Interviewer: The target is an iron-only hydrogenase system regulator from Desulfovibrionaceae, possibly just one domain of it.

Target sequence: MKSDADIPGRNAEDAGLRMGILALAVKNRTDAAEAVNRLISGYGELVIGRIGVPYRQKGLSVIAMIVEGTTDALGAFSGKLGMLPAVKSKMVLFDSTVPGQTDS

Starting design, an 89-residue minibinder: ENLEFKIYELYNNGKYLAGILFDEDGDEYQMEFKYPKMYRRLFIKMVNVVVEVLEEFDFDFDDIEIIADKLADVLEESSPIIEALEELQ

Predicted structure:
Amino acid sequence: MKSDADIPGRNAEDAGLRMGILALAVKNRTDAAEAVNRLISGYGELVIGRIGVPYRQKGLSVIAMIVEGTTDALGAFSGKLGMLPAVKSKMVLFDSTVPGQTDS
Amino acid sequence: ENLEFKIYELYNNGKYLAGILFDEDGDEYQMEFKYPKMYRRLFIKMVNVVVEVLEEFDFDFDDIEIIADKLADVLEESSPIIEALEELQ
Repeated sequence: MKSDADIPGRNAEDAGLRMGILALAVKNRTDAAEAVNRLISGYGELVIGRIGVPYRQKGLSVIAMIVEGTTDALGAFSGKLGMLPAVKSKMVLFDSTVPGQTDS
Repeated sequence: ENLEFKIYELYNNGKYLAGILFDEDGDEYQMEFKYPKMYRRLFIKMVNVVVEVLEEFDFDFDDIEIIADKLADVLEESSPIIEALEELQ
């Protein structure tokens, strides 16, 4: 049996919250980077963790986020990011709420 | 490729880690995790999703591998610090 003791407990499953990964590739770092940062900041309550990885040789930045929220809130966040120029985004939601679930 | 890390810790009632990591070229990697105990488990999942996005962005395997290796180095270098912070909680 897999241990999931490292996941903080919440009553997220009763509130309809989903957890997942939202990753972005931003091909041009000029005005798009500012718009991306504003959107992430405005949706900060959904973001549990993030990391940014620069790759200057290709004019690329990668931002990966662990997100948690209702499907409506996550969809709005992901959708707005996906509408930005020179941004590719992908969101993968876990099959169920993460607290109390085992997945590796 | 080994990263040299300068982590600037930021606590909000002891509930999260925030910091900046630099590689030897001075490239900046920003990170923030509200629940450090989830860090290692979820970081691996993040790498997989990043690979999928880069493939959709039509980057070749060499670029994808470099970025994935940089992410793996971040996990390896930050894990002892995360474990130490978890023991304080």

What is the site like?

Designer: It consists mostly of β-strands, with hydrophobic residues such as target I21, I51 and I66, and charged ones such as R56 and K90. The binder's third strand pairs with the target strand running through I48 to G52, and its two helices lie against the site. All structures and binding outcomes here come from a computer model, with nothing measured.

Interviewer: What happens with L42->V and V50->I together, in the binder's first helix?

Designer: Predicted affinity is lower. L42 rests against target I66 and F94, and V50 against target V62, but the mutant has no reliable docked position. Valine may fall short, or isoleucine may crowd its neighbors; the pair doesn't tell us which. The starting sequence remains the working design.

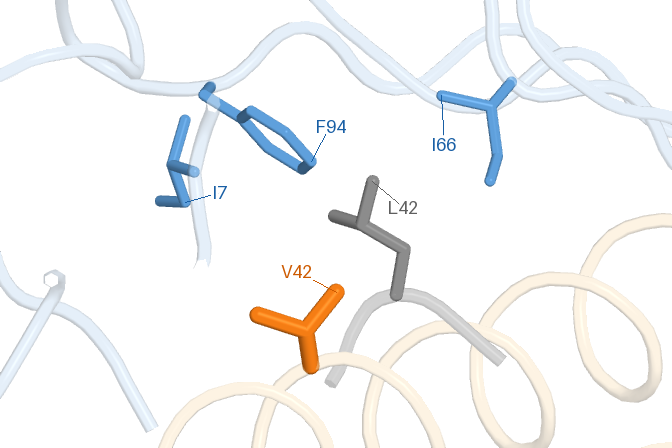
L42->V overlaid on the earlier pose near target I66 and F94, with the old side chain gray, the new one orange and target residues blue. Throughout, dashed lines are the polar contacts of just the one model drawn; the discussion ignores those that don't recur across predictions.

Interviewer: And Y29->L, in the binder's third strand?

Designer: That is a predicted loss. The tyrosine covers target V53 and P54, whereas the leucine mutant can't be placed with confidence. Aromatic rings stack well on proline, so a hydrophobic side chain alone may not be enough.

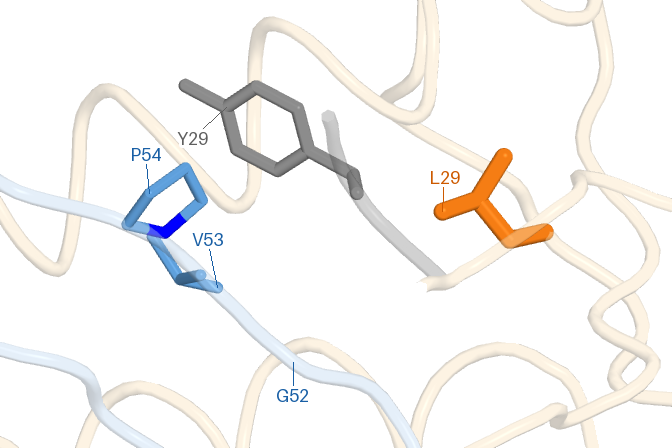
Y29->L overlaid on the earlier pose beside target V53 and P54.

Interviewer: What about F33->K, further along that strand?

Designer: It scores below the working design. F33 lies over target G49 and I66, where a ring can fill the space that glycine leaves open. The mutant's pose is uncertain, but lysine would presumably bring a charge into that nonpolar spot.

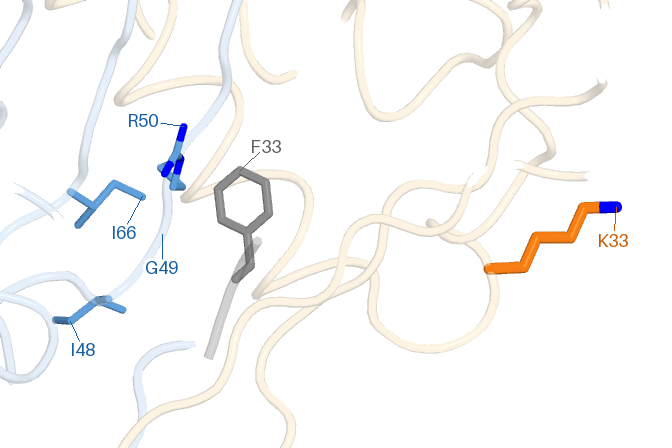
F33->K overlaid on the earlier pose near target G49 and I66.

Interviewer: Suppose binder F33->L comes with M46->V in the first helix?

Designer: The mutant is a poorer predicted binder, without a dependable pose. M46 reaches target I21, A64 and I66, next to the patch F33 covers. Both replacements are smaller and could leave gaps, though neither can be blamed individually.

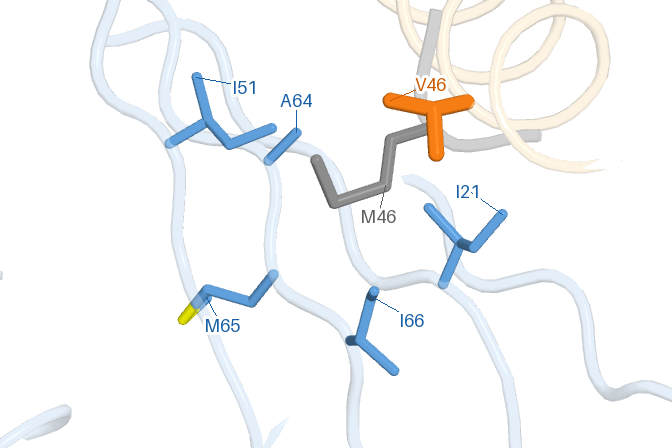
M46->V among target I21, I51, A64 and I66.

Interviewer: How about G26->I in the binder's third strand, with E52->F in its first helix?

Designer: There is a large predicted loss. G26 only grazes target R56, while E52 forms a salt bridge with target K90. Phenylalanine can't keep that charge pair, and isoleucine may strain a backbone suited to glycine. Either could matter, and the model finds no convincing complex.

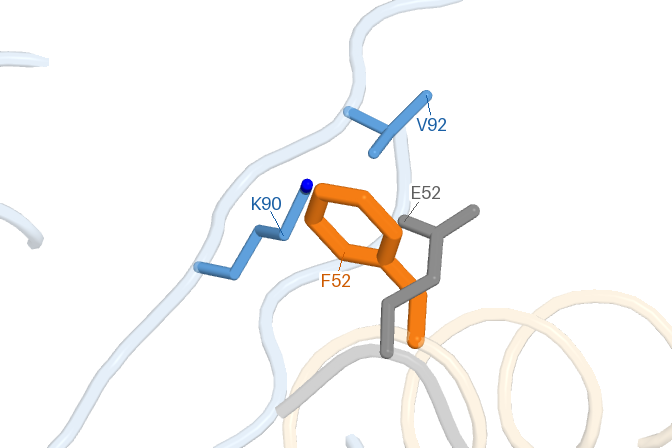
E52->F overlaid on the earlier pose near target K90 and V92.

Interviewer: What does Y35->P do, in the loop after the binder's third strand?

Designer: It lowers predicted affinity. Y35 leans on target I48, and its neighbor K34 hydrogen-bonds to the target backbone. Proline removes the aromatic ring and restricts the loop, which might disturb both, although the mutant's placement is too uncertain to say.

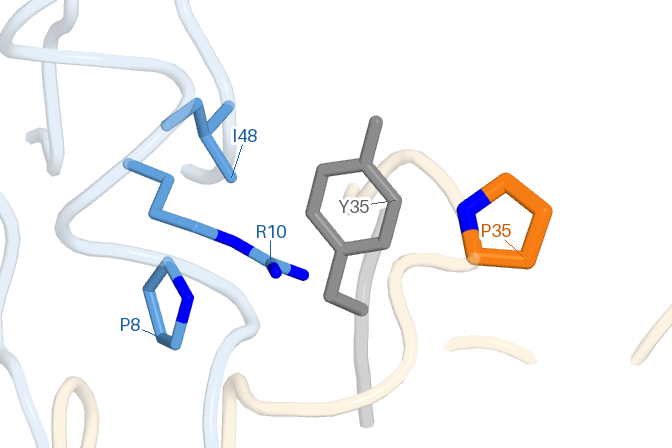
Y35->P near target P8, R10 and I48.

Interviewer: And V53->F in the binder's first helix, with L75->Y in its second?

Designer: That brings a large predicted gain. The valine touches target A23, A25, K88 and K90; phenylalanine keeps these and adds L24 and S89. Small alanines and the hydrocarbon stems of lysines make a plausible bed for a ring. Packing shifts elsewhere too: binder K70 gains target P54, while binder V49 and V50 lose target A23 and V62, respectively.

Position 75 makes no lasting target contact before or after. That points toward F53, but the changes aren't separated, and both enter the working design.

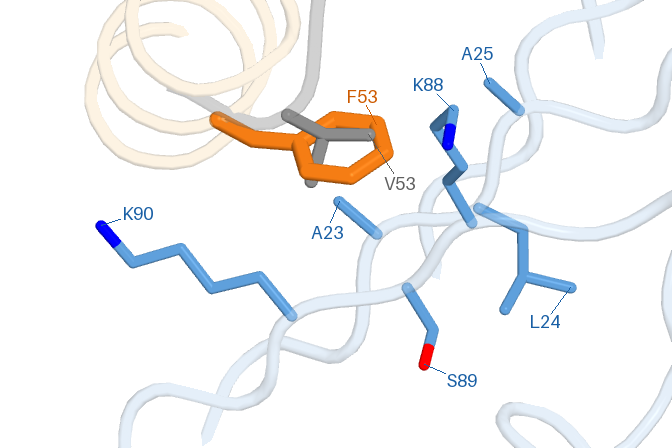
V53->F against target A23, L24, A25, K88, S89 and K90.

Interviewer: What about E28->L, in the binder's third strand?

Designer: Predicted affinity is much lower, and no pose is trustworthy. E28 only brushes target P54, so its contacts don't explain this. Perhaps the position is exposed and better suited to a polar residue.

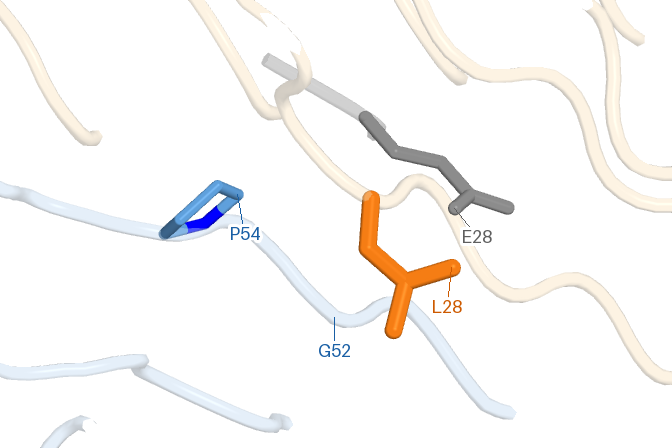
E28->L near target G52 and P54.

Interviewer: And its neighbor, D27->F?

Designer: This mutant scores far below the working design. The aspartate touches target P54 and forms a salt bridge with target R56. Phenylalanine contacts target V53 and P54 but gives up the bridge. Binder Y29 loses those same residues, and binder Q30 switches its backbone partner from target G52 to R50. The ring seems to displace Y29 and shift the strand pairing.

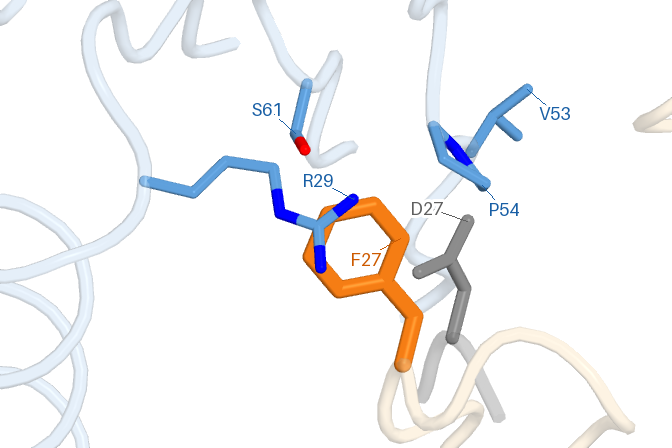
D27->F near target V53 and P54, with the old binder overlaid on the new pose.

Interviewer: What comes of F43->M, in the binder's first helix?

Designer: A predicted gain, so it joins the working design. Both side chains sit against target I51. Flexible methionine may fit around the branched isoleucine more comfortably, but the unchanged contact doesn't establish why.

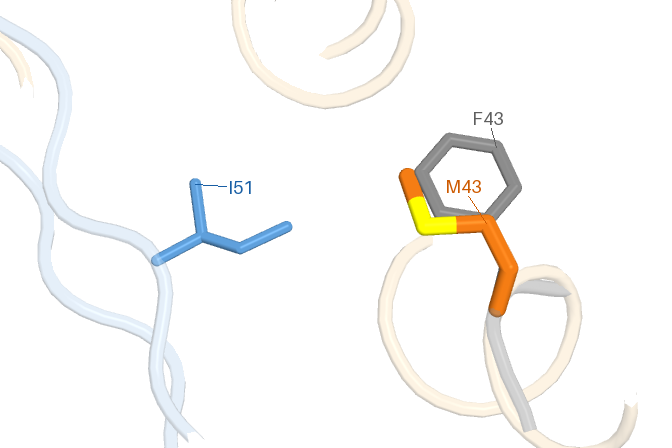
F43->M beside target I51.

Interviewer: How does Q30->D fare, in the binder's third strand?

Designer: It is a much poorer predicted binder. Q30 makes a backbone hydrogen bond with target G52, and the mutant has no well-defined pose. Aspartate generally favors strands less than glutamine does, so it may unsettle the pairing.

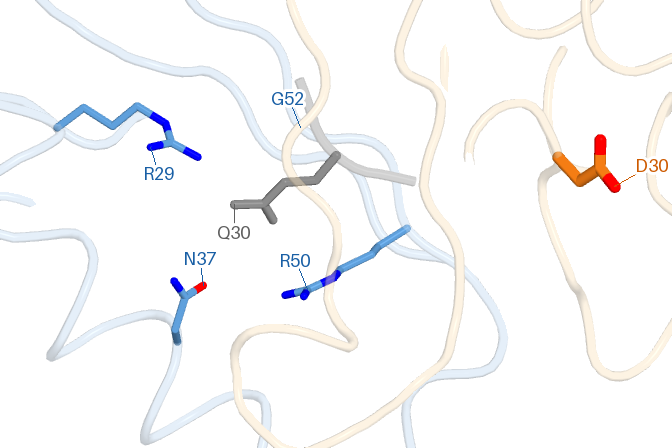
Q30->D overlaid on the earlier pose near target R50 and G52.

Interviewer: And L17->V, in the binder's second strand?

Designer: The predicted loss is large. Neither residue has a consistent target contact. Elsewhere, binder K70 loses target P54, while binder M38 and Y39 pick up target P99 and G49, respectively. These shifts offer no clear explanation; the smaller side chain might alter the binder's own packing.

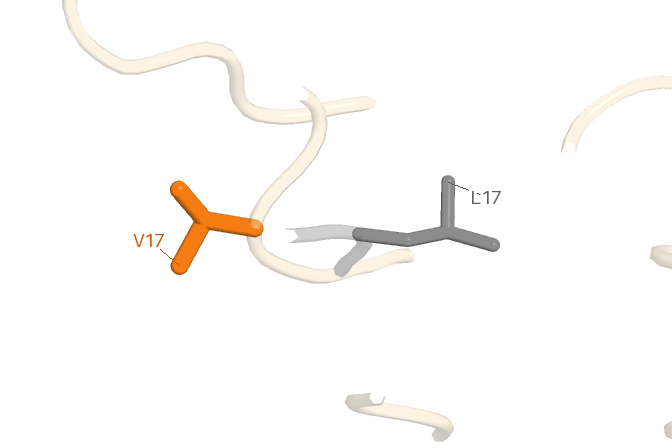
L17->V with the old binder overlaid on the new pose and no target residue close enough to draw.

Interviewer: What about F59->Q, in the loop between the binder's helices?

Designer: Predicted affinity drops sharply. F59 nestles against target K58 and L60, and with glutamine the docking becomes uncertain. A polar amide is probably a poor substitute for a ring against leucine and a lysine stem.

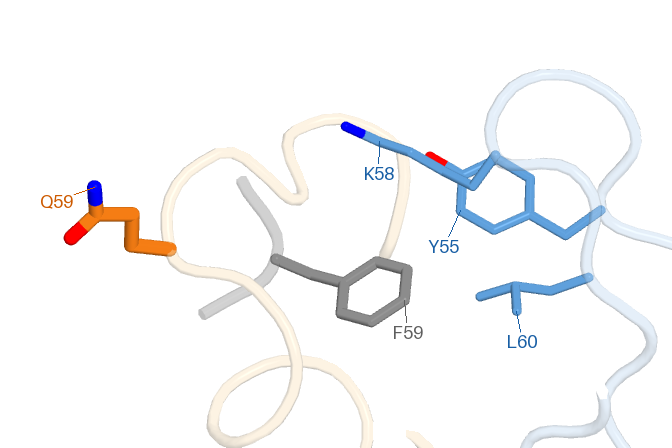
F59->Q near target Y55, K58 and L60.

Interviewer: And M38->I, in the binder's first helix?

Designer: It scores above the working design and is carried forward. Methionine touches target M19 and I48. Isoleucine keeps I48 and trades M19 for I66, while binder F33 gains target R50. The compact, branched side chain may tighten this hydrophobic cluster.

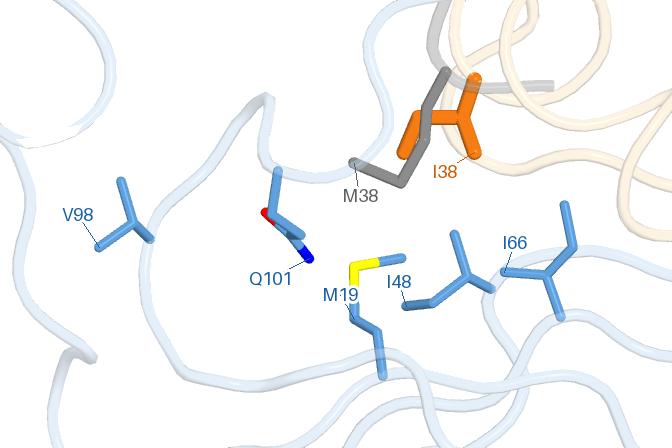
M38->I near target M19, I48 and I66.

Interviewer: What happens with M46->L, in the same helix?

Designer: Predicted affinity is far lower. Methionine now spans target I21, I51, A64 and I66, and leucine retains only I21 and A64. Binder F33, I38 and K70 also lose packing contacts. The long, unbranched chain appears to reach where leucine can't, which would also fit the earlier mutant containing valine here.

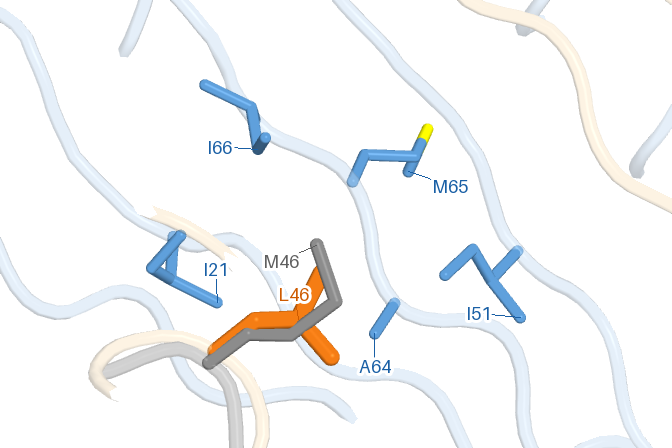
M46->L among target I21, I51, A64 and I66.

Interviewer: What does Q30->D do in the present working design?

Designer: Again it gives a large predicted loss, with no secure placement. Here binder Q30 hydrogen-bonds to target R50 as well as pairing with the G52 backbone. An acid near arginine might look attractive, but aspartate's shorter reach and weak strand preference may outweigh that.

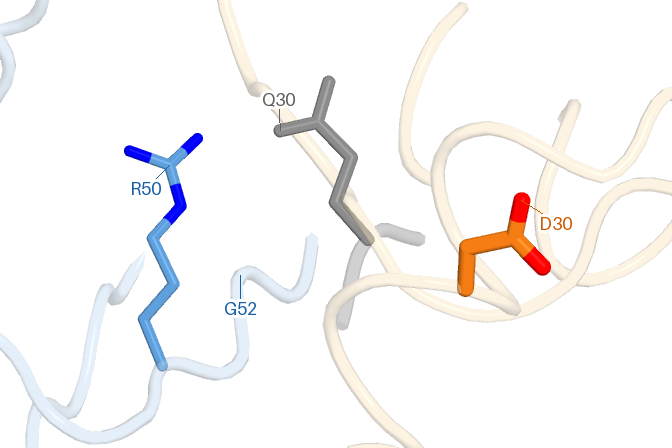
Q30->D overlaid on the earlier pose beside target R50 and G52.

Interviewer: And F57->E, in the binder's first helix?

Designer: Predicted affinity is about the same. Phenylalanine lies along target K88; glutamate keeps that contact and adds a salt bridge. The charge pair may simply offset the lost ring and the cost of shedding water. The working design keeps F57.

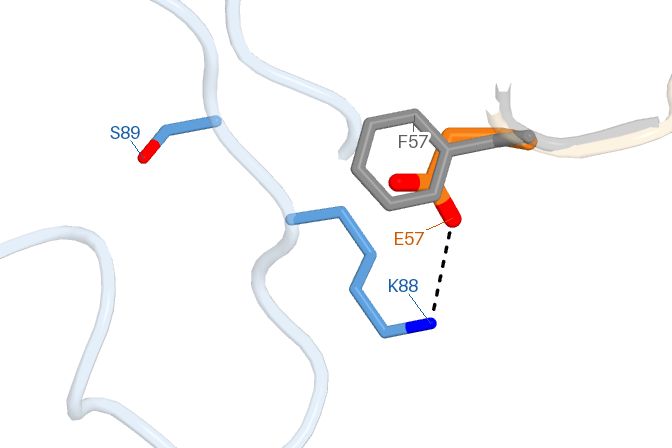
F57->E near target K88 and S89.

Interviewer: Which design comes out best overall?

Designer: The one carrying M38->I, F43->M, V53->F and L75->Y. It is a far better predicted binder than the start, with a confidently modelled interface.

Final sequence: ENLEFKIYELYNNGKYLAGILFDEDGDEYQMEFKYPKIYRRLMIKMVNVVVEFLEEFDFDFDDIEIIADKLADVYEESSPIIEALEELQ

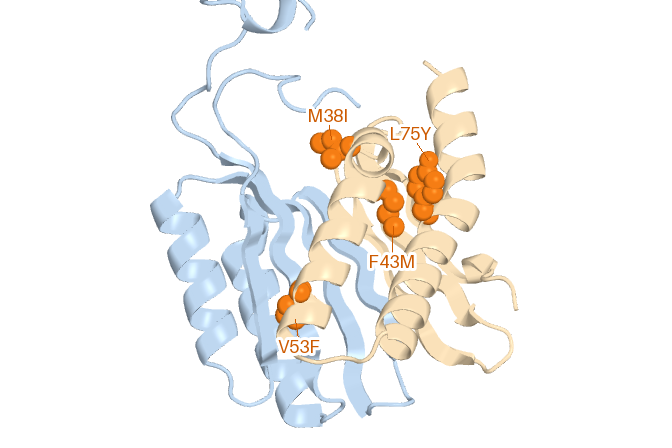
The whole final complex, with the target pale blue, the binder pale orange and side chains that differ from the start as orange spheres.

Interviewer: So what does this target want from a binder?

Designer: The predictions favor a strand paired with target I48, R50 and G52 through the backbones of binder K34, E32 and Q30. Around it, they favor binder D27 facing target R56, and aromatic rings at binder positions 29, 33 and 35.

On the target's hydrophobic face, they favor isoleucine at binder position 38 and flexible methionines at 43 and 46. Binder F53, introduced alongside Y75, covers target A23 to A25 and K88 to K90, and binder F59 covers target L60. Binder E52 and E56 pair with target K90, while position 57 accepts a ring or an acid.

They argue against shortening binder M46, putting aspartate at 30 or proline at 35, making 33 or 59 polar, and replacing the acids at 27 or 28 with hydrophobic residues. Even binder L17, away from the target, is best left alone in these predictions.